Designing a nanobody against an excisionase-family DNA-binding domain

This site poses a problem of mixed chemistry: its largely helical surface sets aromatic rings and leucines, which favor burial, beside charged and polar groups, which need partners if they give up water. The target is an excisionase-family DNA-binding domain from Bifidobacterium pseudolongum, and the binder is a 125-residue nanobody. All structures and effects on binding here are computed predictions, plausible but unmeasured.

Target sequence: MSDEIYEEQPACHHADTTERDERDVWDMLQYKLLTAADPDGMYMTPEEVAVYTGMSVQALAMARHRGAGPKCLRVTLRDVRYRKRDVDAWMDAGSGE

Starting binder: EVQLVESGGGLVQPGGSLTLSCAASGFTISFNFLAWYRQAPGKKRELVAGISSTGSPLYMDSVKGRFTISRDNAKNSVYLQMNSLRAEDTAVYYCATVVPDSSYPGPHPRRYELWGQGTLVTVSS

The predicted pose of the binder on its target:
Amino acid sequence: MSDEIYEEQPACHHADTTERDERDVWDMLQYKLLTAADPDGMYMTPEEVAVYTGMSVQALAMARHRGAGPKCLRVTLRDVRYRKRDVDAWMDAGSGE
Amino acid sequence: EVQLVESGGGLVQPGGSLTLSCAASGFTISFNFLAWYRQAPGKKRELVAGISSTGSPLYMDSVKGRFTISRDNAKNSVYLQMNSLRAEDTAVYYCATVVPDSSYPGPHPRRYELWGQGTLVTVSS
């Protein structure tokens, strides 16, 4: 139940700023994916992973606290990164099919 | 099936104009960043122009001021208006974007690069 990989971001967002920020992140991520020499090896912020997967940043953080979610690298206590190949592998493992 | 199909290429004289079209099928482009690339014989594929999901364009310096990228979400298409064409613009032009893998059964399928087959532009006197 708490395996939040299916979570859609709820409509309770204050739409003006949050929606624009997420769309800007998504557009830039798409650009990075199309232009990267090694997209599978690129590192992603939690915000980038959130838009990539359709999860919330909160759902990713909750998964990390449970010892679940994509494999991550802690740069500092509050600063984590994900490798795209590890995000993809986690998504594949969670398909349920 | 998910695909991009380029059209509008052809033979044109230096200084001439062409409009390339990229039609998407199997998905809607409303949230996609789309890009035009080109590849001349013996050269690496290179970015030419891109357009964000909200319509903000970007251009490589070599085409800035001569090429205009645009999108029409209602027609599910992206366009490249090419003006003041030069011999060095001769290439196969591709459009590209990132799409979910529809064969993946989960609610958050992984993304991959989707490329069209390309359309040839030849600038020759």
């Amino acid at each position: 139940m708490s395996d939040e990989i299916y979570e859609e971001q709820p409509a309770c967002h204050h739409a003006d700023t949050t929606e624009r920020d997420e769309r800007d992140v998504w557009d830039m991520l798409q650009y990075k994916l199309l232009t990267a020499a090694d997209p599978d090896g690129m590192y992603m912020t939690p915000e980038e992973v959130a838009v990539y997967t359709g999860m919330s940043v909160q759902a990713l953080a909750m998964a990390r606290h449970r010892g679940a979610g994509p494999k991550c690298l802690r740069v500092t206590l509050r600063d984590v990164r994900y490798r795209k190949r590890d995000v993809d592998a986690w998504m594949d493992a969670g398909s349920g099919e | 099936e998910v695909q991009l199909v380029e059209s509008g290429g052809g033979l044109v004289q230096p200084g001439g104009s062409l409009t390339l079209s990229c039609a998407a099928s199997g998905f809607t482009i409303s949230f996609n960043f789309l890009a035009w690339y080109r590849q001349a014989p013996g050269k690496k594929r290179e970015l030419v122009a891109g357009i964000s999901s909200t319509g903000s364009p970007l251009y490589m310096d070599s085409v800035k001021g001569r090429f205009t990228i645009s999108r029409d979400n209602a027609k599910n298409s992206v366009y490249l208006q090419m003006n003041s064409l030069r011999a060095e613009d001769t290439a196969v032009y591709y459009c590209a974007t990132v799409v979910p893998d529809s064969s993946y059964p989960g609610p958050h399928p992984r993304r991959y690069e989707l490329w069209g087959q390309g359309t040839l532009v030849t600038v020759s006197s």

Numbering runs sequentially along each chain, without an antibody scheme. Every substitution is in the binder, and each variant is compared with the baseline, the best design so far.

1. Q: Would glutamate in place of Phe31, glycine in place of Asn32, asparagine in place of Tyr104 and tryptophan in place of Arg110 be expected to raise or lower binding? A: Lower it greatly, most likely. In the baseline, CDR1's Phe31 lies against target Arg23, while CDR3's Tyr104 and Arg110 both engage target Asp92, the arginine through a salt bridge. The variant has no reliable pose. Losing that packing and charge pairing may matter, but no single substitution can be blamed.

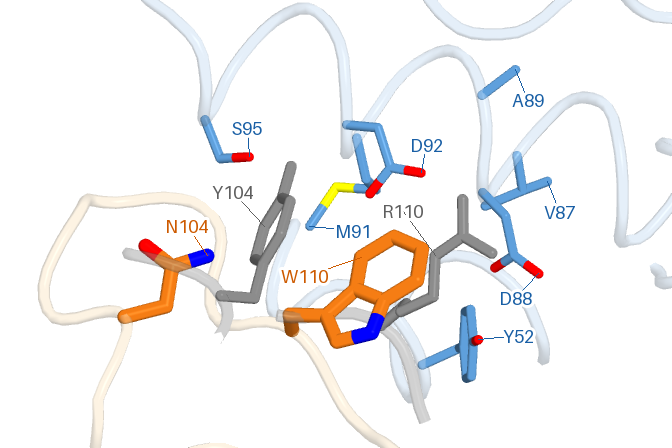
Tryptophan in place of Arg110 and asparagine in place of Tyr104, with old side chains gray, new ones orange and target residues, including Asp88 and Asp92, blue. The close-ups each come from a single predicted structure, whose polar contacts are dashed; the description keeps to bonds found in a majority of the models.

2. Q: Would you expect serine in place of Phe33, threonine in place of Val98, serine in place of Tyr104 and alanine in place of Gly106 to help the binder engage? A: No, they are predicted to hinder it severely. CDR1's Phe33 and CDR3's Val98 together cover target Gln30, Tyr31, Leu33 and Leu34. No convincing complex emerges, perhaps because polar replacements suit this mostly hydrophobic patch poorly.

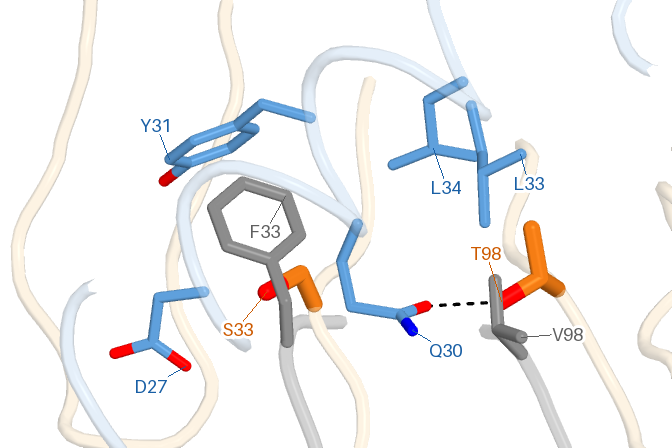
Serine in place of Phe33 and threonine in place of Val98, with target Gln30, Tyr31, Leu33 and Leu34.

3. Q: How does binding change with tryptophan in place of Phe31, leucine in place of Asn32, glutamate in place of Ser53 and histidine in place of Tyr104? A: Predicted binding erodes sharply. CDR2's Ser53 hydrogen-bonds to target Arg23 and Asp27 in the baseline. Glutamate could crowd this spot and repel the aspartate, but the variant's placement is uncertain and the other substitutions may contribute.

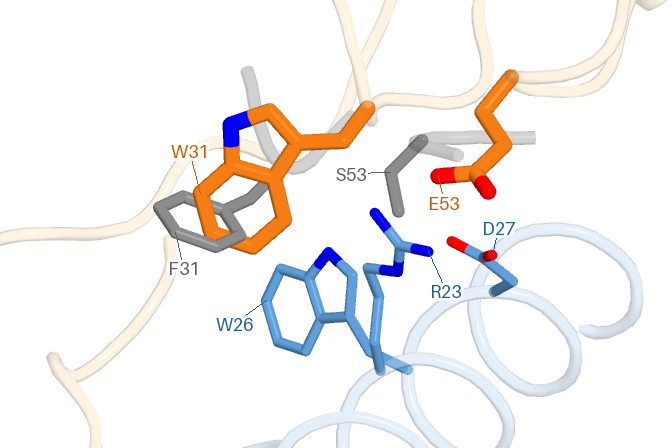
Glutamate in place of Ser53 and tryptophan in place of Phe31, with target Arg23, Trp26 and Asp27.

4. Q: Say we put isoleucine in place of Thr97. Gain, loss, or no real change in binding? A: A large predicted loss. Thr97, at the start of CDR3, only grazes target Gln30 and Leu34, so its contacts do not explain why the variant lacks a dependable pose. The threonine may help shape the loop.

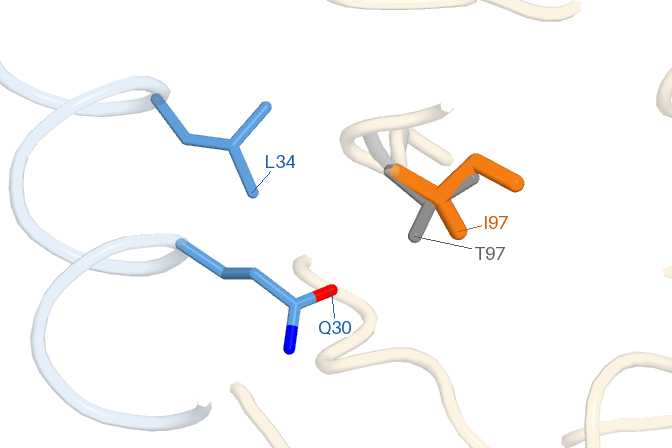
Isoleucine in place of Thr97, laid onto the earlier pose, with target Gln30 and Leu34.

5. Q: Would the variant with tyrosine in place of Ser52 bind less well than the baseline? A: No, it is predicted to bind better. This CDR2 position keeps its contact with target Asp27 and now reaches target Met28. The ring's added packing plausibly outweighs the contacts that binder Ser30 and Thr54 lose with target Arg23. This variant becomes the baseline.

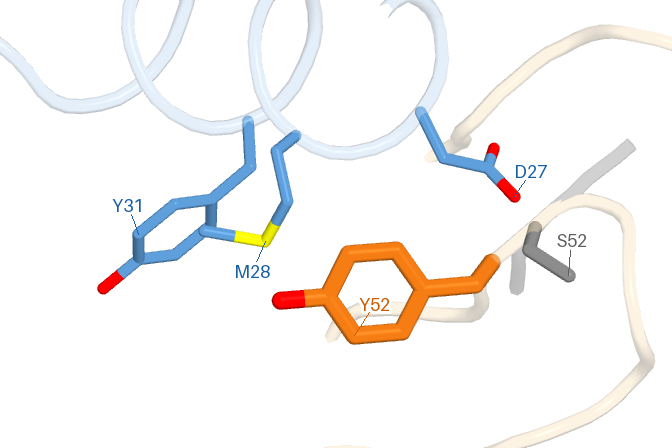
Tyrosine in place of Ser52, with target Asp27, Met28 and Tyr31.

6. Q: Could you tell me whether valine in place of Phe31, threonine in place of Leu58, and tyrosines in place of Thr97 and Glu113 improve affinity? A: No, computed affinity drops steeply. In the baseline, framework Leu58 rests on target Tyr31, and CDR3's Glu113 on target Leu34. The variant cannot be placed with confidence. Enlarging position 97 is a suspect, given variant 4, though it is not isolated here.

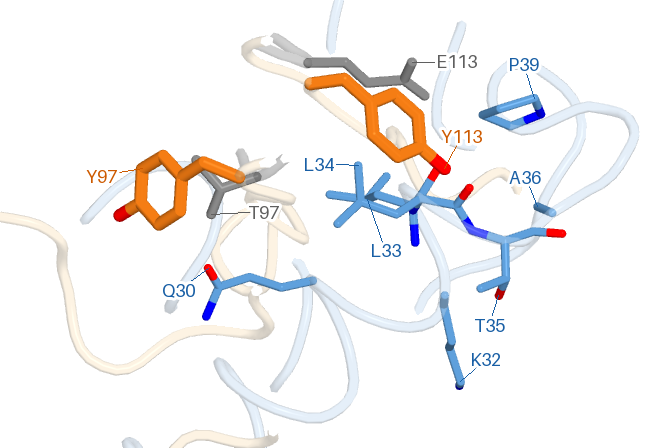
Tyrosines in place of Glu113 and Thr97, laid onto the earlier pose, with target Gln30, Leu33 and Leu34.

7. Q: Relative to the baseline, would glycine in place of Arg111 be expected to raise or lower binding? A: Lower it, most likely. This CDR3 arginine lies against target Trp26 and Tyr52 and hydrogen-bonds with the latter. Glycine keeps only a faint contact with that tyrosine. Nearby binder residues find new contacts, but these apparently cannot make up for uncovering the aromatic pair.

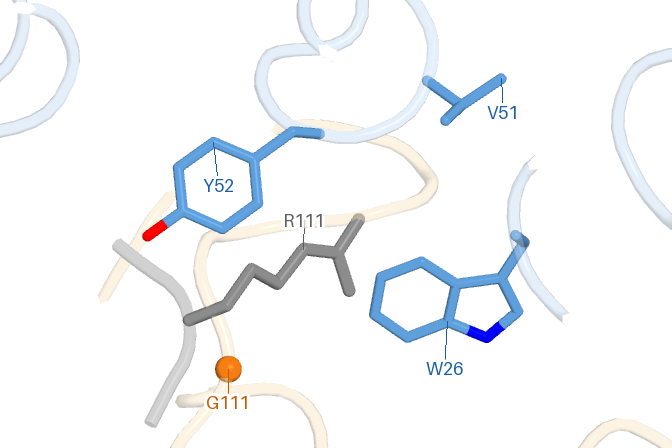
Glycine in place of Arg111, with target Trp26, Val51 and Tyr52.

8. Q: Would you expect serine in place of Phe33, on its own, to help engagement? A: No, it is predicted to hinder it badly, leaving no credible pose. Serine could in principle keep the backbone hydrogen bond to target Gln30, so the likelier cause is losing the ring that spans target Gln30, Tyr31 and Leu34. This substitution alone could account for variant 2.

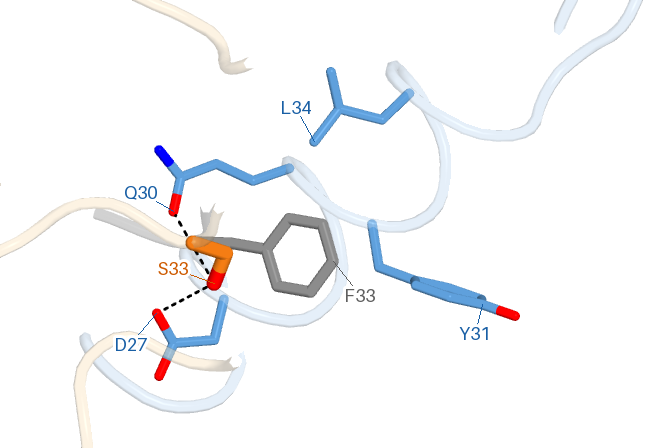
Serine in place of Phe33, with target Gln30, Tyr31 and Leu34.

9. Q: How does tryptophan in place of Leu58 change binding? A: It erodes modelled binding. Leucine sits against target Tyr31, whereas tryptophan finds no lasting contact with the target. A larger hydrophobic side chain helps only if it fits, and the rigid indole seems unable to take over the leucine's role.

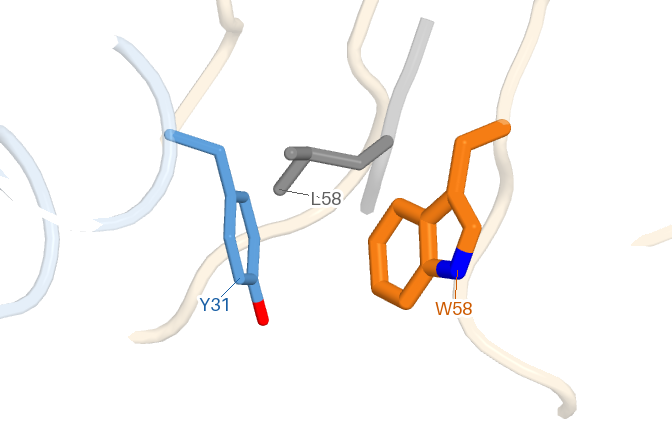
Tryptophan in place of Leu58, with target Tyr31.

10. Q: Say we put asparagine in place of Tyr104. Gain, loss, or no real change? A: No real change is predicted, and the baseline stays. Tyrosine leans on target Asp92 and hydrogen-bonds to it, while asparagine hardly reaches it. That contact appears dispensable, perhaps because water serves an exposed aspartate equally well. The loss in variant 1 therefore probably involves its other substitutions.

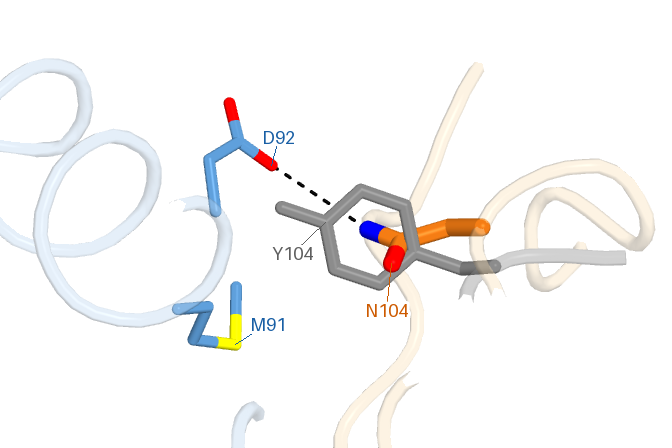
Asparagine in place of Tyr104, with target Met91 and Asp92.

11. Q: Would the variant with arginine in place of His108 bind less well? A: No, about as well by prediction, and it is not carried forward. Either residue at this CDR3 position hydrogen-bonds to the backbone of target Thr53. Arginine trades histidine's packing against target Met55, Trp90 and Met91 for packing against that threonine, apparently an even exchange.

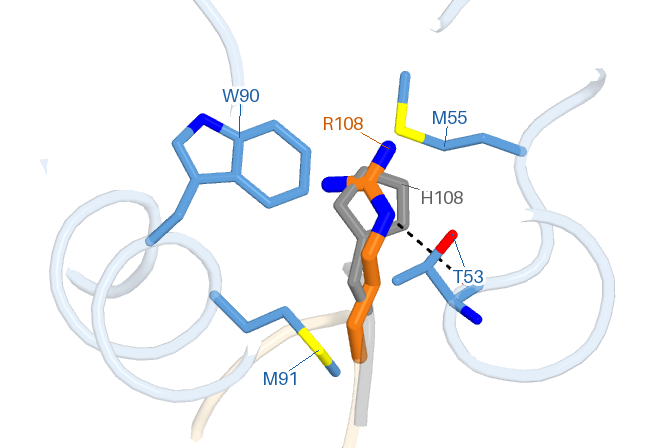
Arginine in place of His108, with target Thr53, Met55, Trp90 and Met91.

12. Q: Would you kindly say whether tyrosine in place of Arg111 improves affinity? A: Yes, predicted affinity improves. The new ring still lies against target Trp26 and Tyr52, although the arginine's hydrogen bonds are gone. Together with the glycine result, this suggests that covering the aromatic pair matters more than charge or hydrogen bonding, and that a ring does it better. The substitution joins the baseline.

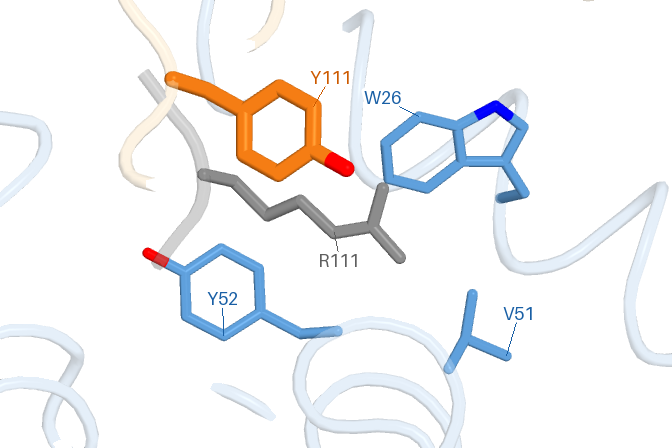
Tyrosine in place of Arg111, with target Trp26, Val51 and Tyr52.

13. Q: Would glutamine in place of Phe31, serine in place of Pro109, isoleucine in place of Arg110 and aspartate in place of Glu113 be expected to raise or lower binding? A: Lower it, most likely. Position 31 keeps its backbone hydrogen bonds to target Trp26 and Gln30 but no longer rests on target Arg23. Isoleucine forfeits the salt bridges to target Asp88 and Asp92, and the shorter aspartate only brushes target Leu34. Serine may also loosen CDR3. These effects cannot be separated.

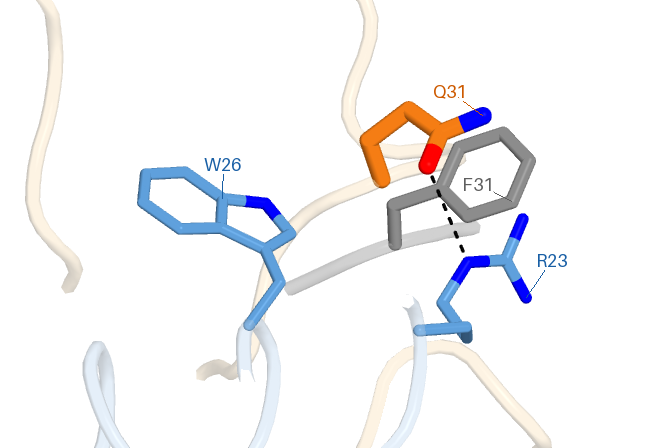
Glutamine in place of Phe31, with target Arg23 and Trp26.

14. Q: Would you expect histidine in place of Phe33 to help the binder engage? A: No, modelled engagement is far poorer, with no trustworthy pose. Histidine keeps a ring, but a smaller and more polar one. As serine also fares badly, the patch around target Tyr31 and Leu34 seems to need hydrophobic bulk.

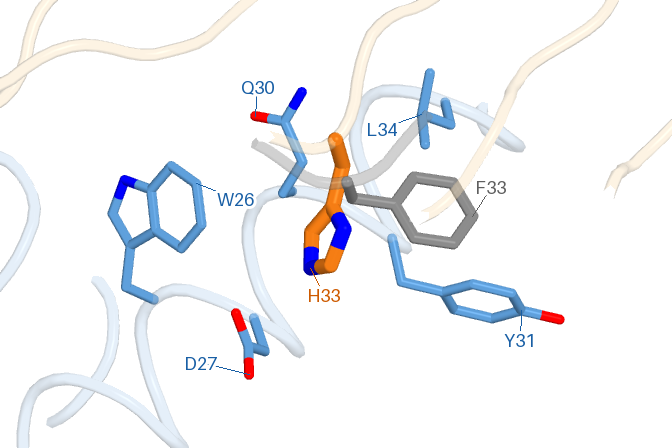
Histidine in place of Phe33, with target Gln30, Tyr31 and Leu34.

15. Q: Briefly, how does tyrosine in place of Thr97 change binding? A: It greatly erodes predicted binding, and no well-defined complex remains. The threonine's slight contacts with target Gln30 and Leu34 again offer little explanation. Both isoleucine and tyrosine are larger, which suggests limited room at the base of CDR3. This substitution could by itself account for variant 6.

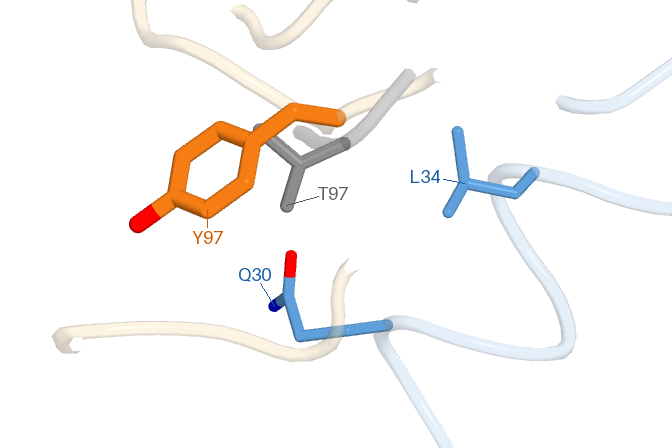
Tyrosine in place of Thr97, with target Gln30 and Leu34.

16. Q: Say we put serine in place of the binder's Tyr52, tryptophan in place of Tyr104, isoleucine in place of Tyr112 and lysine in place of Glu113. Gain, loss, or no real change? A: A predicted gain, and all four enter the baseline. Lysine keeps the packing against target Leu34 and adds a hydrogen bond to its backbone, offering a donor that glutamate's side chain lacks. The restored serine still touches target Asp27, tryptophan loses the hydrogen bond to target Asp92, and position 112 has no consistent contact before or after. Lysine is a plausible contributor, but the credit belongs to the set.

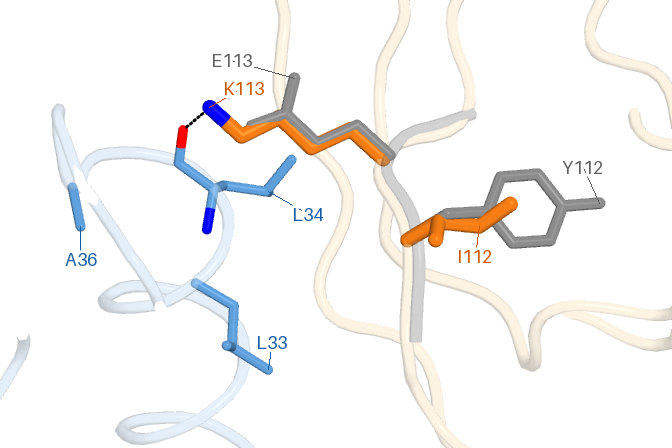
Lysine in place of Glu113 and isoleucine in place of Tyr112, the old binder laid onto the new pose, with target Leu33, Leu34 and Ala36.

17. Q: Would the variant with tyrosine in place of Leu58 bind less well than the baseline? A: No, it is expected to bind about as well, and leucine stays. Tyrosine gives up the contact with target Tyr31, and binder Phe33 loses target Leu34, while binder Pro107 gains target Ser95. The contacts do not clearly explain why tyrosine is tolerated when tryptophan, on an earlier baseline, is not.

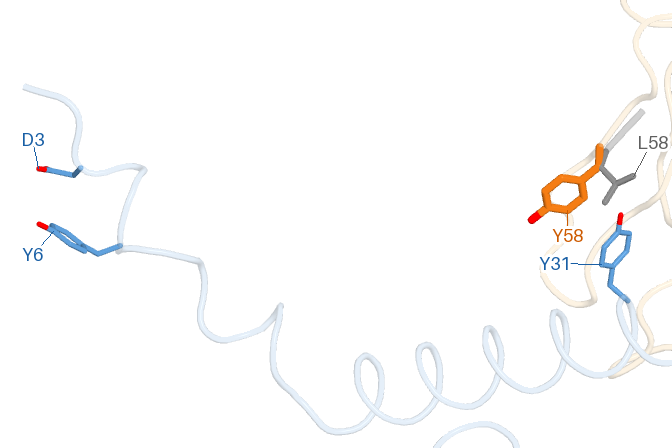
Tyrosine in place of Leu58, with target Asp3, Tyr6 and Tyr31.

The best design overall is variant 16, which has a confidently modelled interface and is predicted to bind far better than the start. It carries Trp104, Tyr111, Ile112 and Lys113, with position 52 back to serine.

Final binder: EVQLVESGGGLVQPGGSLTLSCAASGFTISFNFLAWYRQAPGKKRELVAGISSTGSPLYMDSVKGRFTISRDNAKNSVYLQMNSLRAEDTAVYYCATVVPDSSWPGPHPRYIKLWGQGTLVTVSS

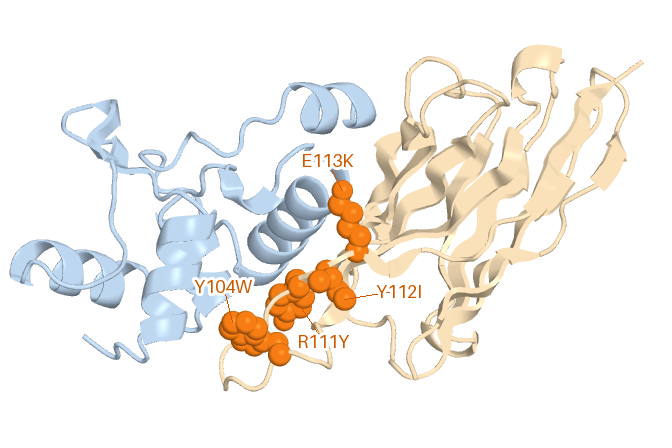
The final complex, target pale blue and binder pale orange, with side chains that differ from the start as orange spheres.

The predictions favor a hydrophobic center, with binder Phe33 and Val98 over target Gln30, Tyr31, Leu33 and Leu34, and Leu58 alongside. They also favor an aromatic ring at binder position 111 against target Trp26 and Tyr52. Single substitutions support Phe33 and Tyr111 directly.

Around that center, the favored design has Phe31 against target Arg23, a small polar Ser53 bonding to target Arg23 and Asp27, a positive Arg110 pairing with target Asp88 and Asp92, and Lys113 reaching the backbone of target Leu34. These preferences are less certain because they come from combined substitutions. Binder positions 52, 104 and 108 appear more permissive.

The predictions argue against a small or polar residue at binder position 33, tryptophan at 58, removing the side chain at 111, and enlarging Thr97, even though that residue scarcely meets the target.